# Tuning a nanobody against a Betaproteobacteria UPF0235 protein, one round at a time

The target is UPF0235 protein DW355_17300 from Betaproteobacteria, and the sequence used here may be a single domain of it. The binder is a nanobody of 124 residues. Both chains are numbered straight through from their first residue, so antibody numbering schemes don't apply.

Target: MDRNPAQAHHAPAPSFLHPQKDGSVLVDIRVMPNASTTQIQGLFDGALAVRLHAPPVDGKANEALRIWLARTLGIPKSGVSLLHGTSARRKQLRVASQVATEADWAQLKVPGPSSSN

Starting nanobody: QVQLQESGGGLVQPGGSLRLSCAASGRTFRLYSMGWFRQAPGKGREFVASITRGGGITDYTDSVKGRFTISRDNAKNTMYLQMNNLKPEDTATYYCARIRTTVTGEYLVVNEHWGQGTQVTVSS

Co-folded model of the target and the binder:
Amino acid sequence: MDRNPAQAHHAPAPSFLHPQKDGSVLVDIRVMPNASTTQIQGLFDGALAVRLHAPPVDGKANEALRIWLARTLGIPKSGVSLLHGTSARRKQLRVASQVATEADWAQLKVPGPSSSN
Amino acid sequence: QVQLQESGGGLVQPGGSLRLSCAASGRTFRLYSMGWFRQAPGKGREFVASITRGGGITDYTDSVKGRFTISRDNAKNTMYLQMNNLKPEDTATYYCARIRTTVTGEYLVVNEHWGQGTQVTVSS
């Protein structure tokens, strides 16, 4: 049972994450396709900007994004679905409630300069 | 099945440095974000630093920023905490743990499993 948090930093959810009353989390992503590797680039208009390693074919790009998000959060692919933006660069994905509590949401933080130098 | 072993603590003068290590057994180290926590006598356990499983994102409690550096070597199943410019208020038992981070930034210790701890004492 993971109800016993250590003293932690608490902040409002990032602009691209929308916790829902039913326990699911919506994730806004702005996709930049045709990348050599998939990686977070930053924020774009409140969405998480992601360079996506996928062919520029809608079904393949959408599936690649869904798989990438699941792997990044450490949850099963079946817990991630595309909600909006099938043909758009701005997409909204849904992380189902039963896996949202198991996800490691820090993996979606926008990378800054390494503080370890 | 998973064991966490901290090492590298000791007695050091103010301004000194120590490097803590957290060695993990088992196959799952690289699958988790990791964190350092500390507990001074008579106080609760507090967050010190965290690092994502790929090492690309780190976080620190305010009192250690600029002085402590967290890192990890997934090939060696080991996480580190370089502690520089140590102060008496850094005196505590330091623990490592596998963590997850909630949507609101809360750190949860996976299965409530902690390492055994290593003592850091900063005293003249």

Every pose and every gain or loss below comes from a structure prediction model's view of the interface; nothing has been measured in a lab.

In the starting pose, CDR2 and CDR3 do most of the work. In CDR3, binder Val103 sits against target Leu17, Pro19 and Trp105, while the backbone of binder Thr101 hydrogen-bonds to target Asp104 and to the backbone of Trp105. Binder Arg100 reaches the backbone of target Thr101 and lies against Glu102. In CDR2, Arg53 bonds to the backbone of target Arg71 and Thr72, Thr52 covers Ala106 and Gln107, and Ile57 rests on Lys109. Ser33 in CDR1 hydrogen-bonds to target Asp104 and Gln107. Binder Phe47, Asp59 and Tyr107 gather around target His9.

Each round mutates the template, meaning the best design so far. A variant replaces the template only if it is predicted to do better.

## Round 1: D59N + I99E

Given D59N + I99E, the variant is expected to fall far short of the template in binding the target. In the template, Asp59 in CDR2 packs against target His9, and Ile99 in CDR3 only grazes target Asp104. With both mutations the model no longer settles on a pose. Glu99 would bring a negative charge near the negative Asp104, a plausible problem, but the pair can't be separated. The starting design stays the template.

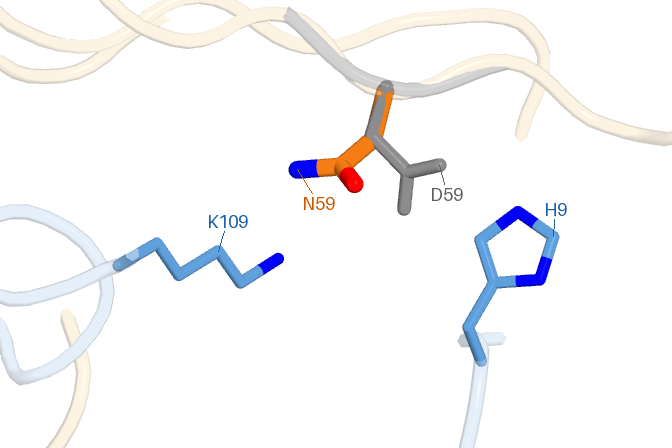
D59N, with the variant laid onto the earlier pose, near target His9 and Lys109; the old side chain is gray, the new one orange and the target's residues blue. Throughout, dashed lines are the polar contacts of just the one model drawn; the text follows the consensus of the predictions, so the two can differ.

## Round 2: R30S + E106G

Within the binder, the R30S + E106G change sharply decreases its predicted affinity for the target. Arg30 in CDR1 has no lasting contact to lose. Glu106 in CDR3 lightly touches target Pro5, Ala8, His9 and His10, and glycine has no side chain to do the same. Glycine also makes a loop more flexible, which may help explain why the pose is lost, though R30S is not ruled out. The template is unchanged.

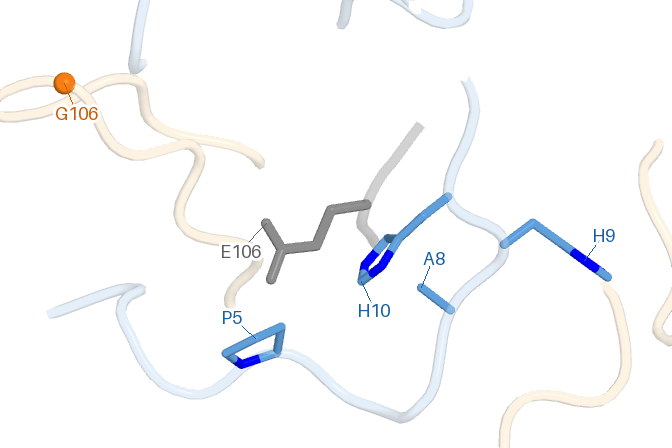
E106G, with the variant laid onto the earlier pose, beside target Pro5, Ala8, His9 and His10.

## Round 3: R53S

Assuming the binder acquires R53S, its complex with the target is predicted to be far more stable. Arg53 in CDR2 gives up its bonds to the backbone of target Arg71 and Thr72, and the much shorter Ser53 hydrogen-bonds to target Gln107 instead. Ile57 gains contact with Pro111, while Ser33 loses its bond to Gln107 and Phe47 its contact with His9. A likely reason is that a small, neutral side chain suits this spot better than a long, positive one close to the target's own Arg71. R53S joins the template.

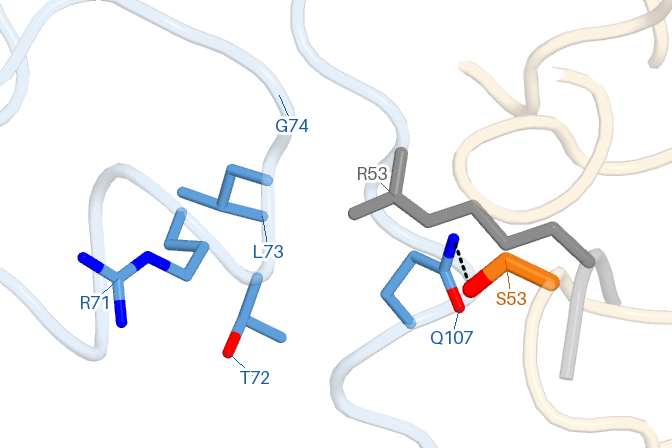
R53S, with target Arg71, Thr72, Leu73, Gly74 and Gln107.

## Round 4: S33N + V103Y

In this binder, S33N + V103Y is predicted to reduce binding severely. In the template, Ser33 in CDR1 hydrogen-bonds to target Asp104, and Val103 in CDR3 is tucked among Pro19, Val25 and Trp105. Both replacements are larger, and the model finds no dependable pose. Tyrosine may simply be too big for valine's place, but the asparagine could be at fault as well. The template stands.

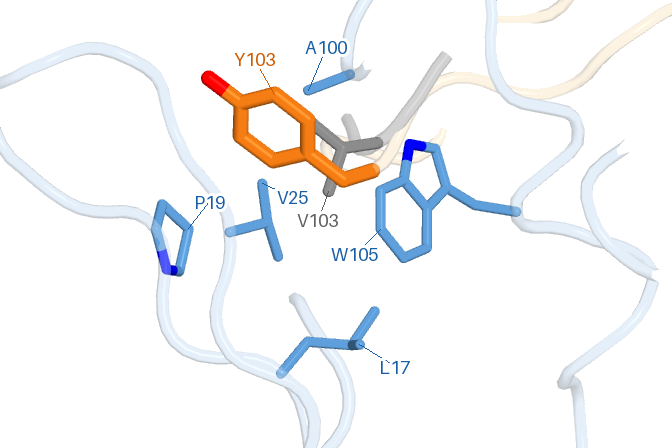
V103Y, with target Leu17, Pro19, Val25, Ala100 and Trp105.

## Round 5: D59Y

Per the model, binding after D59Y moves downward relative to the template. By now Asp59 only brushes target His9, and Tyr59 makes no steady contact at all. The aspartate's negative charge may be mildly useful beside a histidine, which can carry a positive one; tyrosine gives that up and adds bulk. The template keeps Asp59.

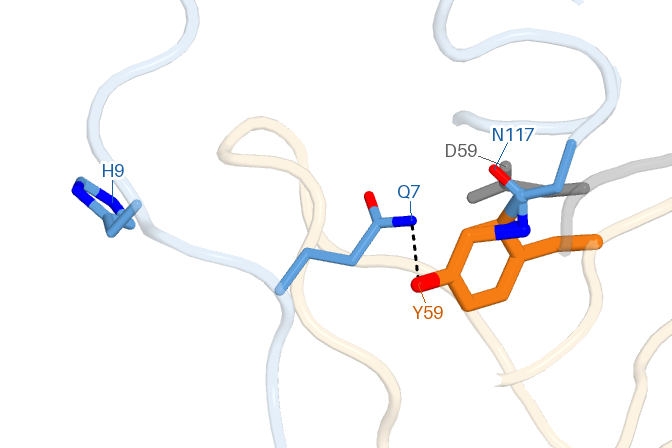
D59Y, with target Gln7, His9 and Asn117.

## Round 6: S53Q + V109S

The complex formed by the target and the binder bearing S53Q + V109S is likely much looser than with the template. Ser53 hydrogen-bonds to target Gln107, and Val109, late in CDR3, just touches Asn4. Together the mutations cost the design its confident pose. Glutamine is polar like serine but considerably longer, so size may matter at position 53; V109S remains a possible contributor. Neither mutation is kept.

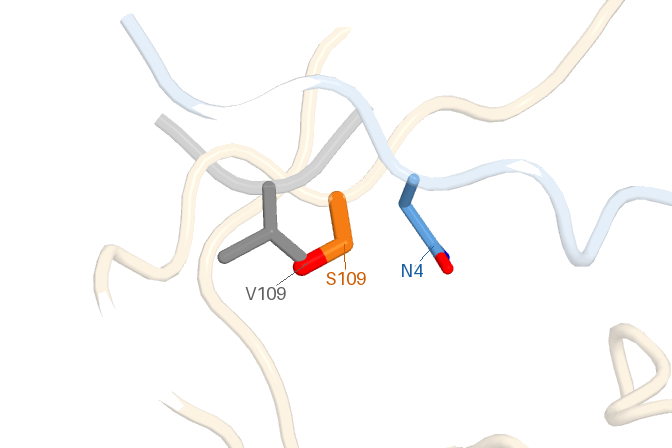
V109S, with target Asn4.

## Round 7: T52V

Given T52V, the variant is expected to roughly equal the template in binding the target. Thr52 in CDR2 packs on target Ala106 and Gln107; Val52 keeps Ala106 but lets go of Gln107. Elsewhere, binder Glu112 forms a salt bridge with target Arg3. Valine and threonine are close in size, which fits so small a change. With no gain, Thr52 stays in the template.

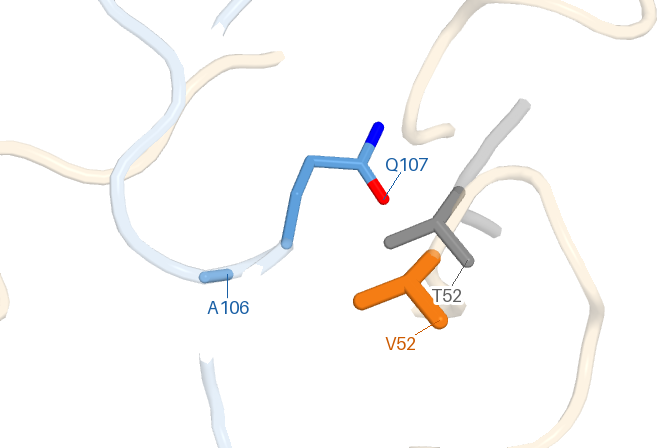
T52V, with target Ala106 and Gln107.

## Round 8: V103W

Within the binder, the V103W change decreases its predicted affinity for the target. Val103 touches target Pro19, Val25 and Trp105. Trp103 still meets Pro19 and Trp105 but loses Val25. More aromatic surface doesn't help here, probably because the side chain is too large for the space valine fills. The template keeps Val103.

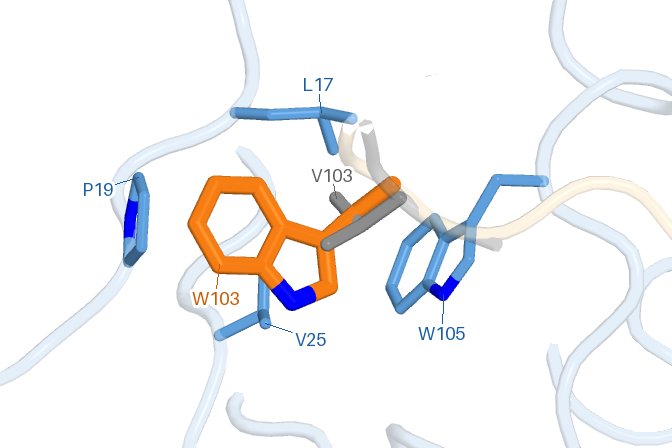
V103W, with target Leu17, Pro19, Val25 and Trp105.

## Round 9: G54S + Y107I

Assuming the binder acquires G54S + Y107I, its complex with the target is predicted to be more stable. In CDR3, Tyr107 packs on target Gln7, whereas Ile107 packs on His9, and neighboring Glu106 now rests on His10. In CDR2, position 54 has no steady contact before or after. The visible changes are therefore around CDR3, where a compact hydrophobic side chain may sit better, but the pair was tested only together. Both mutations enter the template.

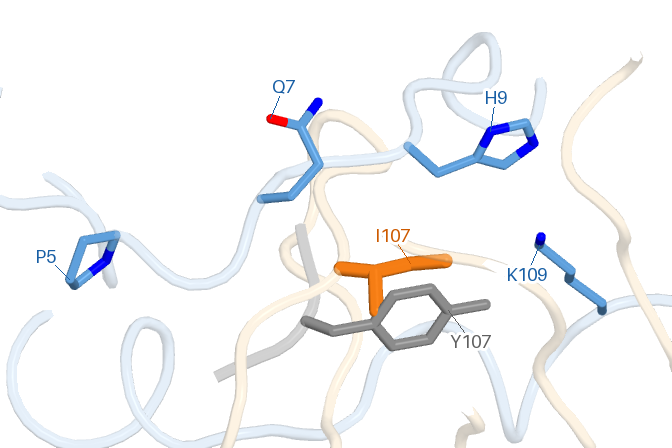
Y107I, with target Pro5, Gln7, His9 and Lys109.

## Round 10: T101L + T104V

In this binder, T101L + T104V is predicted to reduce binding severely. Yet Leu101 keeps the backbone hydrogen bonds to target Asp104 and Trp105, and its side chain touches Trp105 and Lys109 as well as Ala106. Residue 104 just grazes Ala11 either way. The one listed loss is Glu106's contact with His10. These contacts don't account for so large a drop, and the template is unchanged.

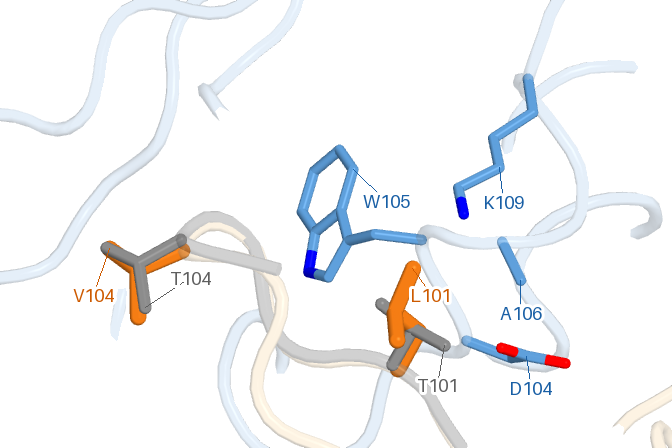
T101L and T104V, with target Asp104, Trp105, Ala106 and Lys109.

## Round 11: S33I + V103F

Per the model, binding after S33I + V103F moves far downward relative to the template. Ser33 hydrogen-bonds to target Asp104, which isoleucine's hydrocarbon side chain cannot do. Val103 packs on Leu17, Pro19, Val25 and Trp105, and phenylalanine is bulkier. Either could contribute to the lost pose, and this round can't say which. The template stands.

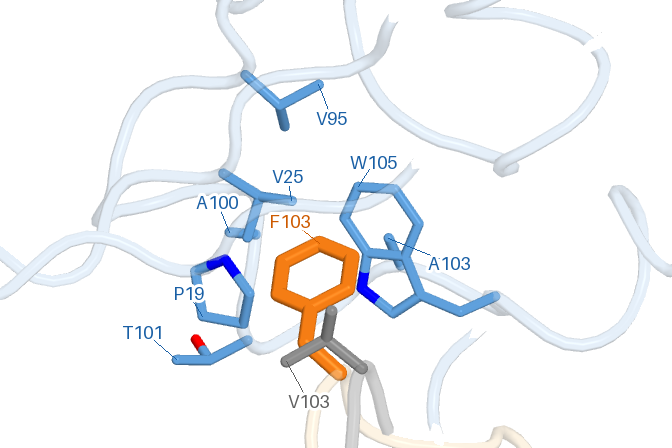
V103F, with the variant laid onto the earlier pose, near target Pro19, Val25, Val95, Ala100, Thr101, Ala103 and Trp105.

## Round 12: S53R + I107R

The complex formed by the target and the binder bearing S53R + I107R is likely much looser than with the template. Arg53 recovers its bonds to the backbone of target Arg71 and Thr72, and packs on Thr72 and Gln107. Ser33 and Thr52 also pick up Gln107. Against that, Ile57 loses Pro111, and Arg107 has no steady contact where Ile107 packed on His9. More contacts in CDR2 do not rescue the design; two added positive charges may suit this surface poorly. The template keeps Ser53 and Ile107.

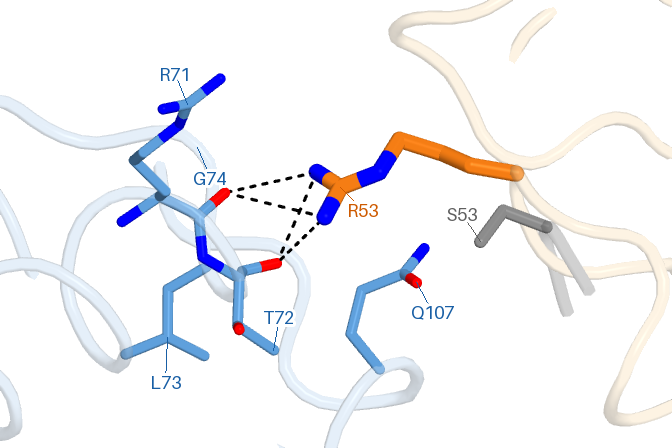
S53R, with target Arg71, Thr72, Leu73, Gly74 and Gln107.

## Round 13: S33N + T102I

Given S33N + T102I, the variant is expected to fall far short of the template in binding the target. Ser33 bonds to target Asp104, and Thr102 in CDR3 lightly touches Trp105. With both changed, no reliable pose remains. Asparagine is polar but larger than serine, so the space around position 33 may be tight, though T102I could equally be responsible. Nothing carries forward.

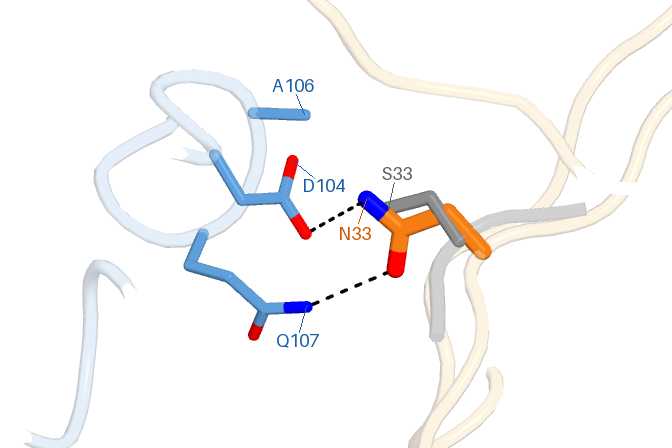
S33N, with target Asp104, Ala106 and Gln107.

## Round 14: S53N

Within the binder, the S53N change decreases its predicted affinity for the target. Ser53 hydrogen-bonds to target Gln107; Asn53 packs on that residue without the bond. Ser33 gains a bond to Gln107 and Leu108 a contact with Arg3, but these don't make up the difference. The smaller serine appears to suit the site better, and it stays in the template.

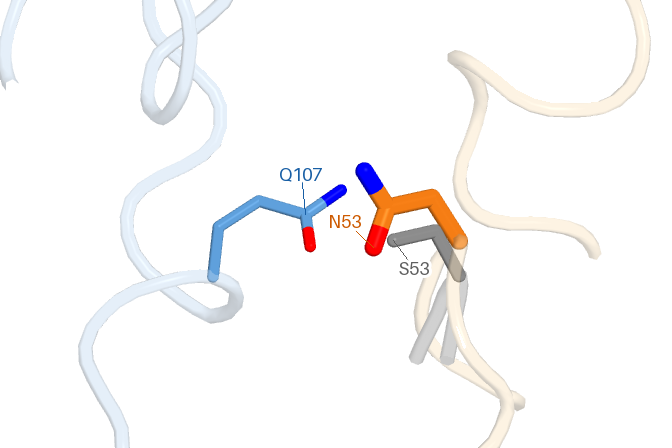
S53N, with target Gln107.

## Round 15: T104E + E106Y

Assuming the binder acquires T104E + E106Y, its complex with the target is predicted to be about as stable as before. Both residues are in CDR3. Glu106 pairs its charge with target Arg3 and packs on His10; Tyr106 keeps only the histidine. Meanwhile the backbone of residue 104, which barely met Ala11 as threonine, hydrogen-bonds to His10. The loss and the gain may offset each other. The template is unchanged.

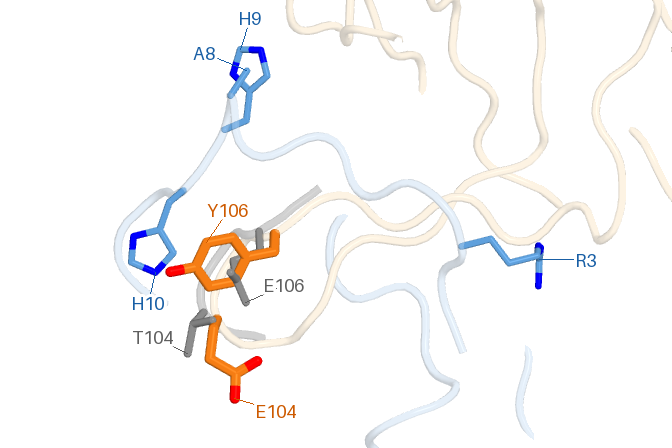
T104E and E106Y, with target Arg3, Ala8, His9 and His10.

## Round 16: E106D + I107M

In this binder, E106D + I107M is predicted to reduce binding. Asp106, one carbon shorter than glutamate, loses the salt bridge to target Arg3, though it hydrogen-bonds to His10 and packs on Gln7. Met107 only skims Gln7 and His9, where Ile107 packs firmly on His9. Weaker contact at both positions fits the result, without showing which matters more. The template keeps Glu106 and Ile107.

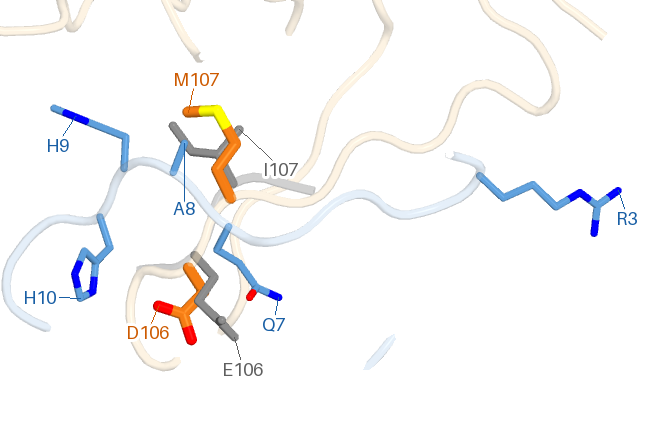
E106D and I107M, with target Arg3, Gln7, Ala8, His9 and His10.

## Round 17: G55N + E112P

Per the model, binding after G55N + E112P moves upward relative to the template. Gly55 in CDR2 has no steady contact, whereas the side chain of Asn55 hydrogen-bonds to the backbone of target Lys109. Next to it, Ser54 now bonds to Gln107. At the end of CDR3, Glu112 barely reaches Asn4, while Pro112 packs on Asp2. Removing a negative charge near that aspartate may help. Val103 loses Leu17 and Glu106 loses His10, but the prediction still favors the pair, with the credit undivided. Both mutations join the template.

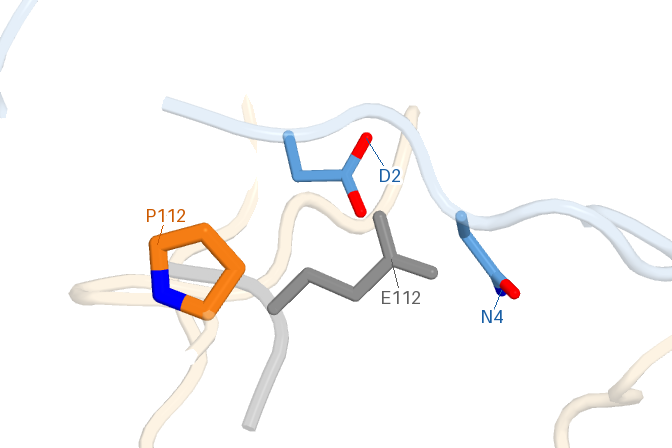
E112P, with target Asp2 and Asn4.

## Round 18: T52I + P112N

The complex formed by the target and the binder bearing T52I + P112N is likely looser than with the template. Ile52 packs on target Gln107 as well as Ala106, and Ser33 gains a bond to Gln107. However, the backbone of Ser53 loses its own bond to Gln107. Asn112 trades Asp2 for a backbone bond to Met1 and contact with Arg3. The contacts are mixed and don't clearly explain the drop. The template is retained.

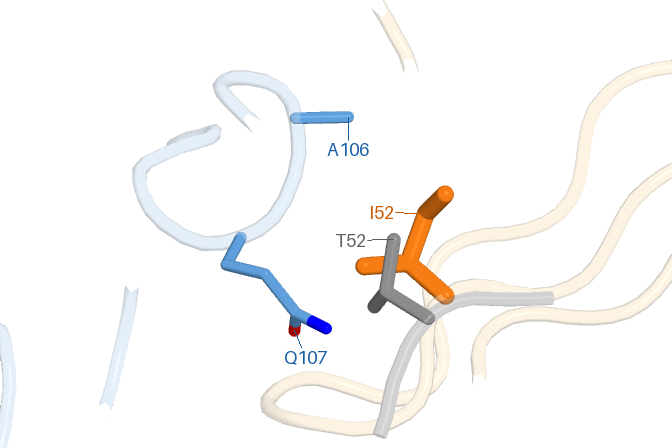
T52I, with target Ala106 and Gln107.

## The best design

The best design is the Round 17 variant, which carries R53S, G54S, G55N, Y107I and E112P. It is predicted to bind far better than the starting nanobody, in a confidently modelled pose.

Final nanobody: QVQLQESGGGLVQPGGSLRLSCAASGRTFRLYSMGWFRQAPGKGREFVASITSSNGITDYTDSVKGRFTISRDNAKNTMYLQMNNLKPEDTATYYCARIRTTVTGEILVVNPHWGQGTQVTVSS

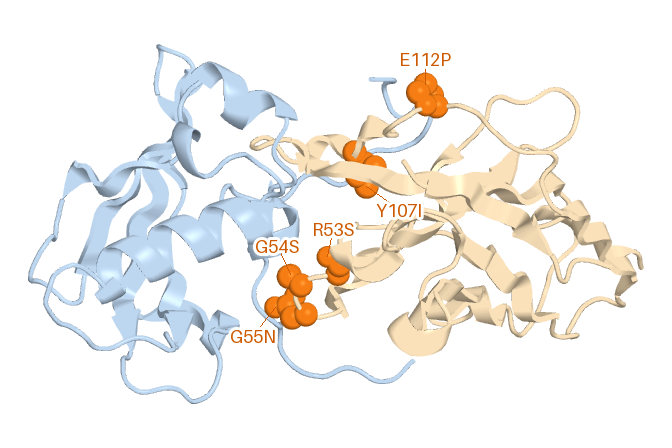
The whole final complex, with the target in pale blue, the binder in pale orange and the side chains that differ from the start as orange spheres.

## What this target wants from a binder

The predictions favor a CDR2 with small or modest polar side chains facing target Gln107 and Lys109. Position 53 gives the clearest lesson: serine beats both arginine and asparagine when each is compared alone. Ser54 and Asn55 add hydrogen bonds in the final pose, though each arrived with a partner mutation. Position 52 tolerates valine in place of threonine, with no gain.

In CDR3, position 103 calls for a compact hydrophobic side chain against target Pro19, Val25 and Trp105. Tryptophan alone is predicted to be worse than valine, and tyrosine and phenylalanine both appear in variants that lose their pose. Thr101 is best left alone, since its backbone bonds to Asp104 and Trp105 and the one variant that changed it did badly, for reasons that remain unclear.

Around target His9, the predictions favor Asp59 and, more tentatively, Ile107; tyrosine at 59 is worse by itself, while arginine and methionine at 107 were tried only in pairs. Position 106 appears to accept glutamate or tyrosine, but glycine there came with a lost pose. Proline at 112 looks better than glutamate or asparagine, again only on paired evidence.

Ser33 deserves caution. Every variant that replaced it lost its confident pose, and every one also carried a second mutation, so keeping a small polar residue near target Asp104 is the safer choice rather than a settled rule. Overall, avoid oversized side chains at 53 and 103 and extra positive charge at 53, and don't judge a mutation by its number of contacts: some variants here gain contacts and are still predicted to bind less well.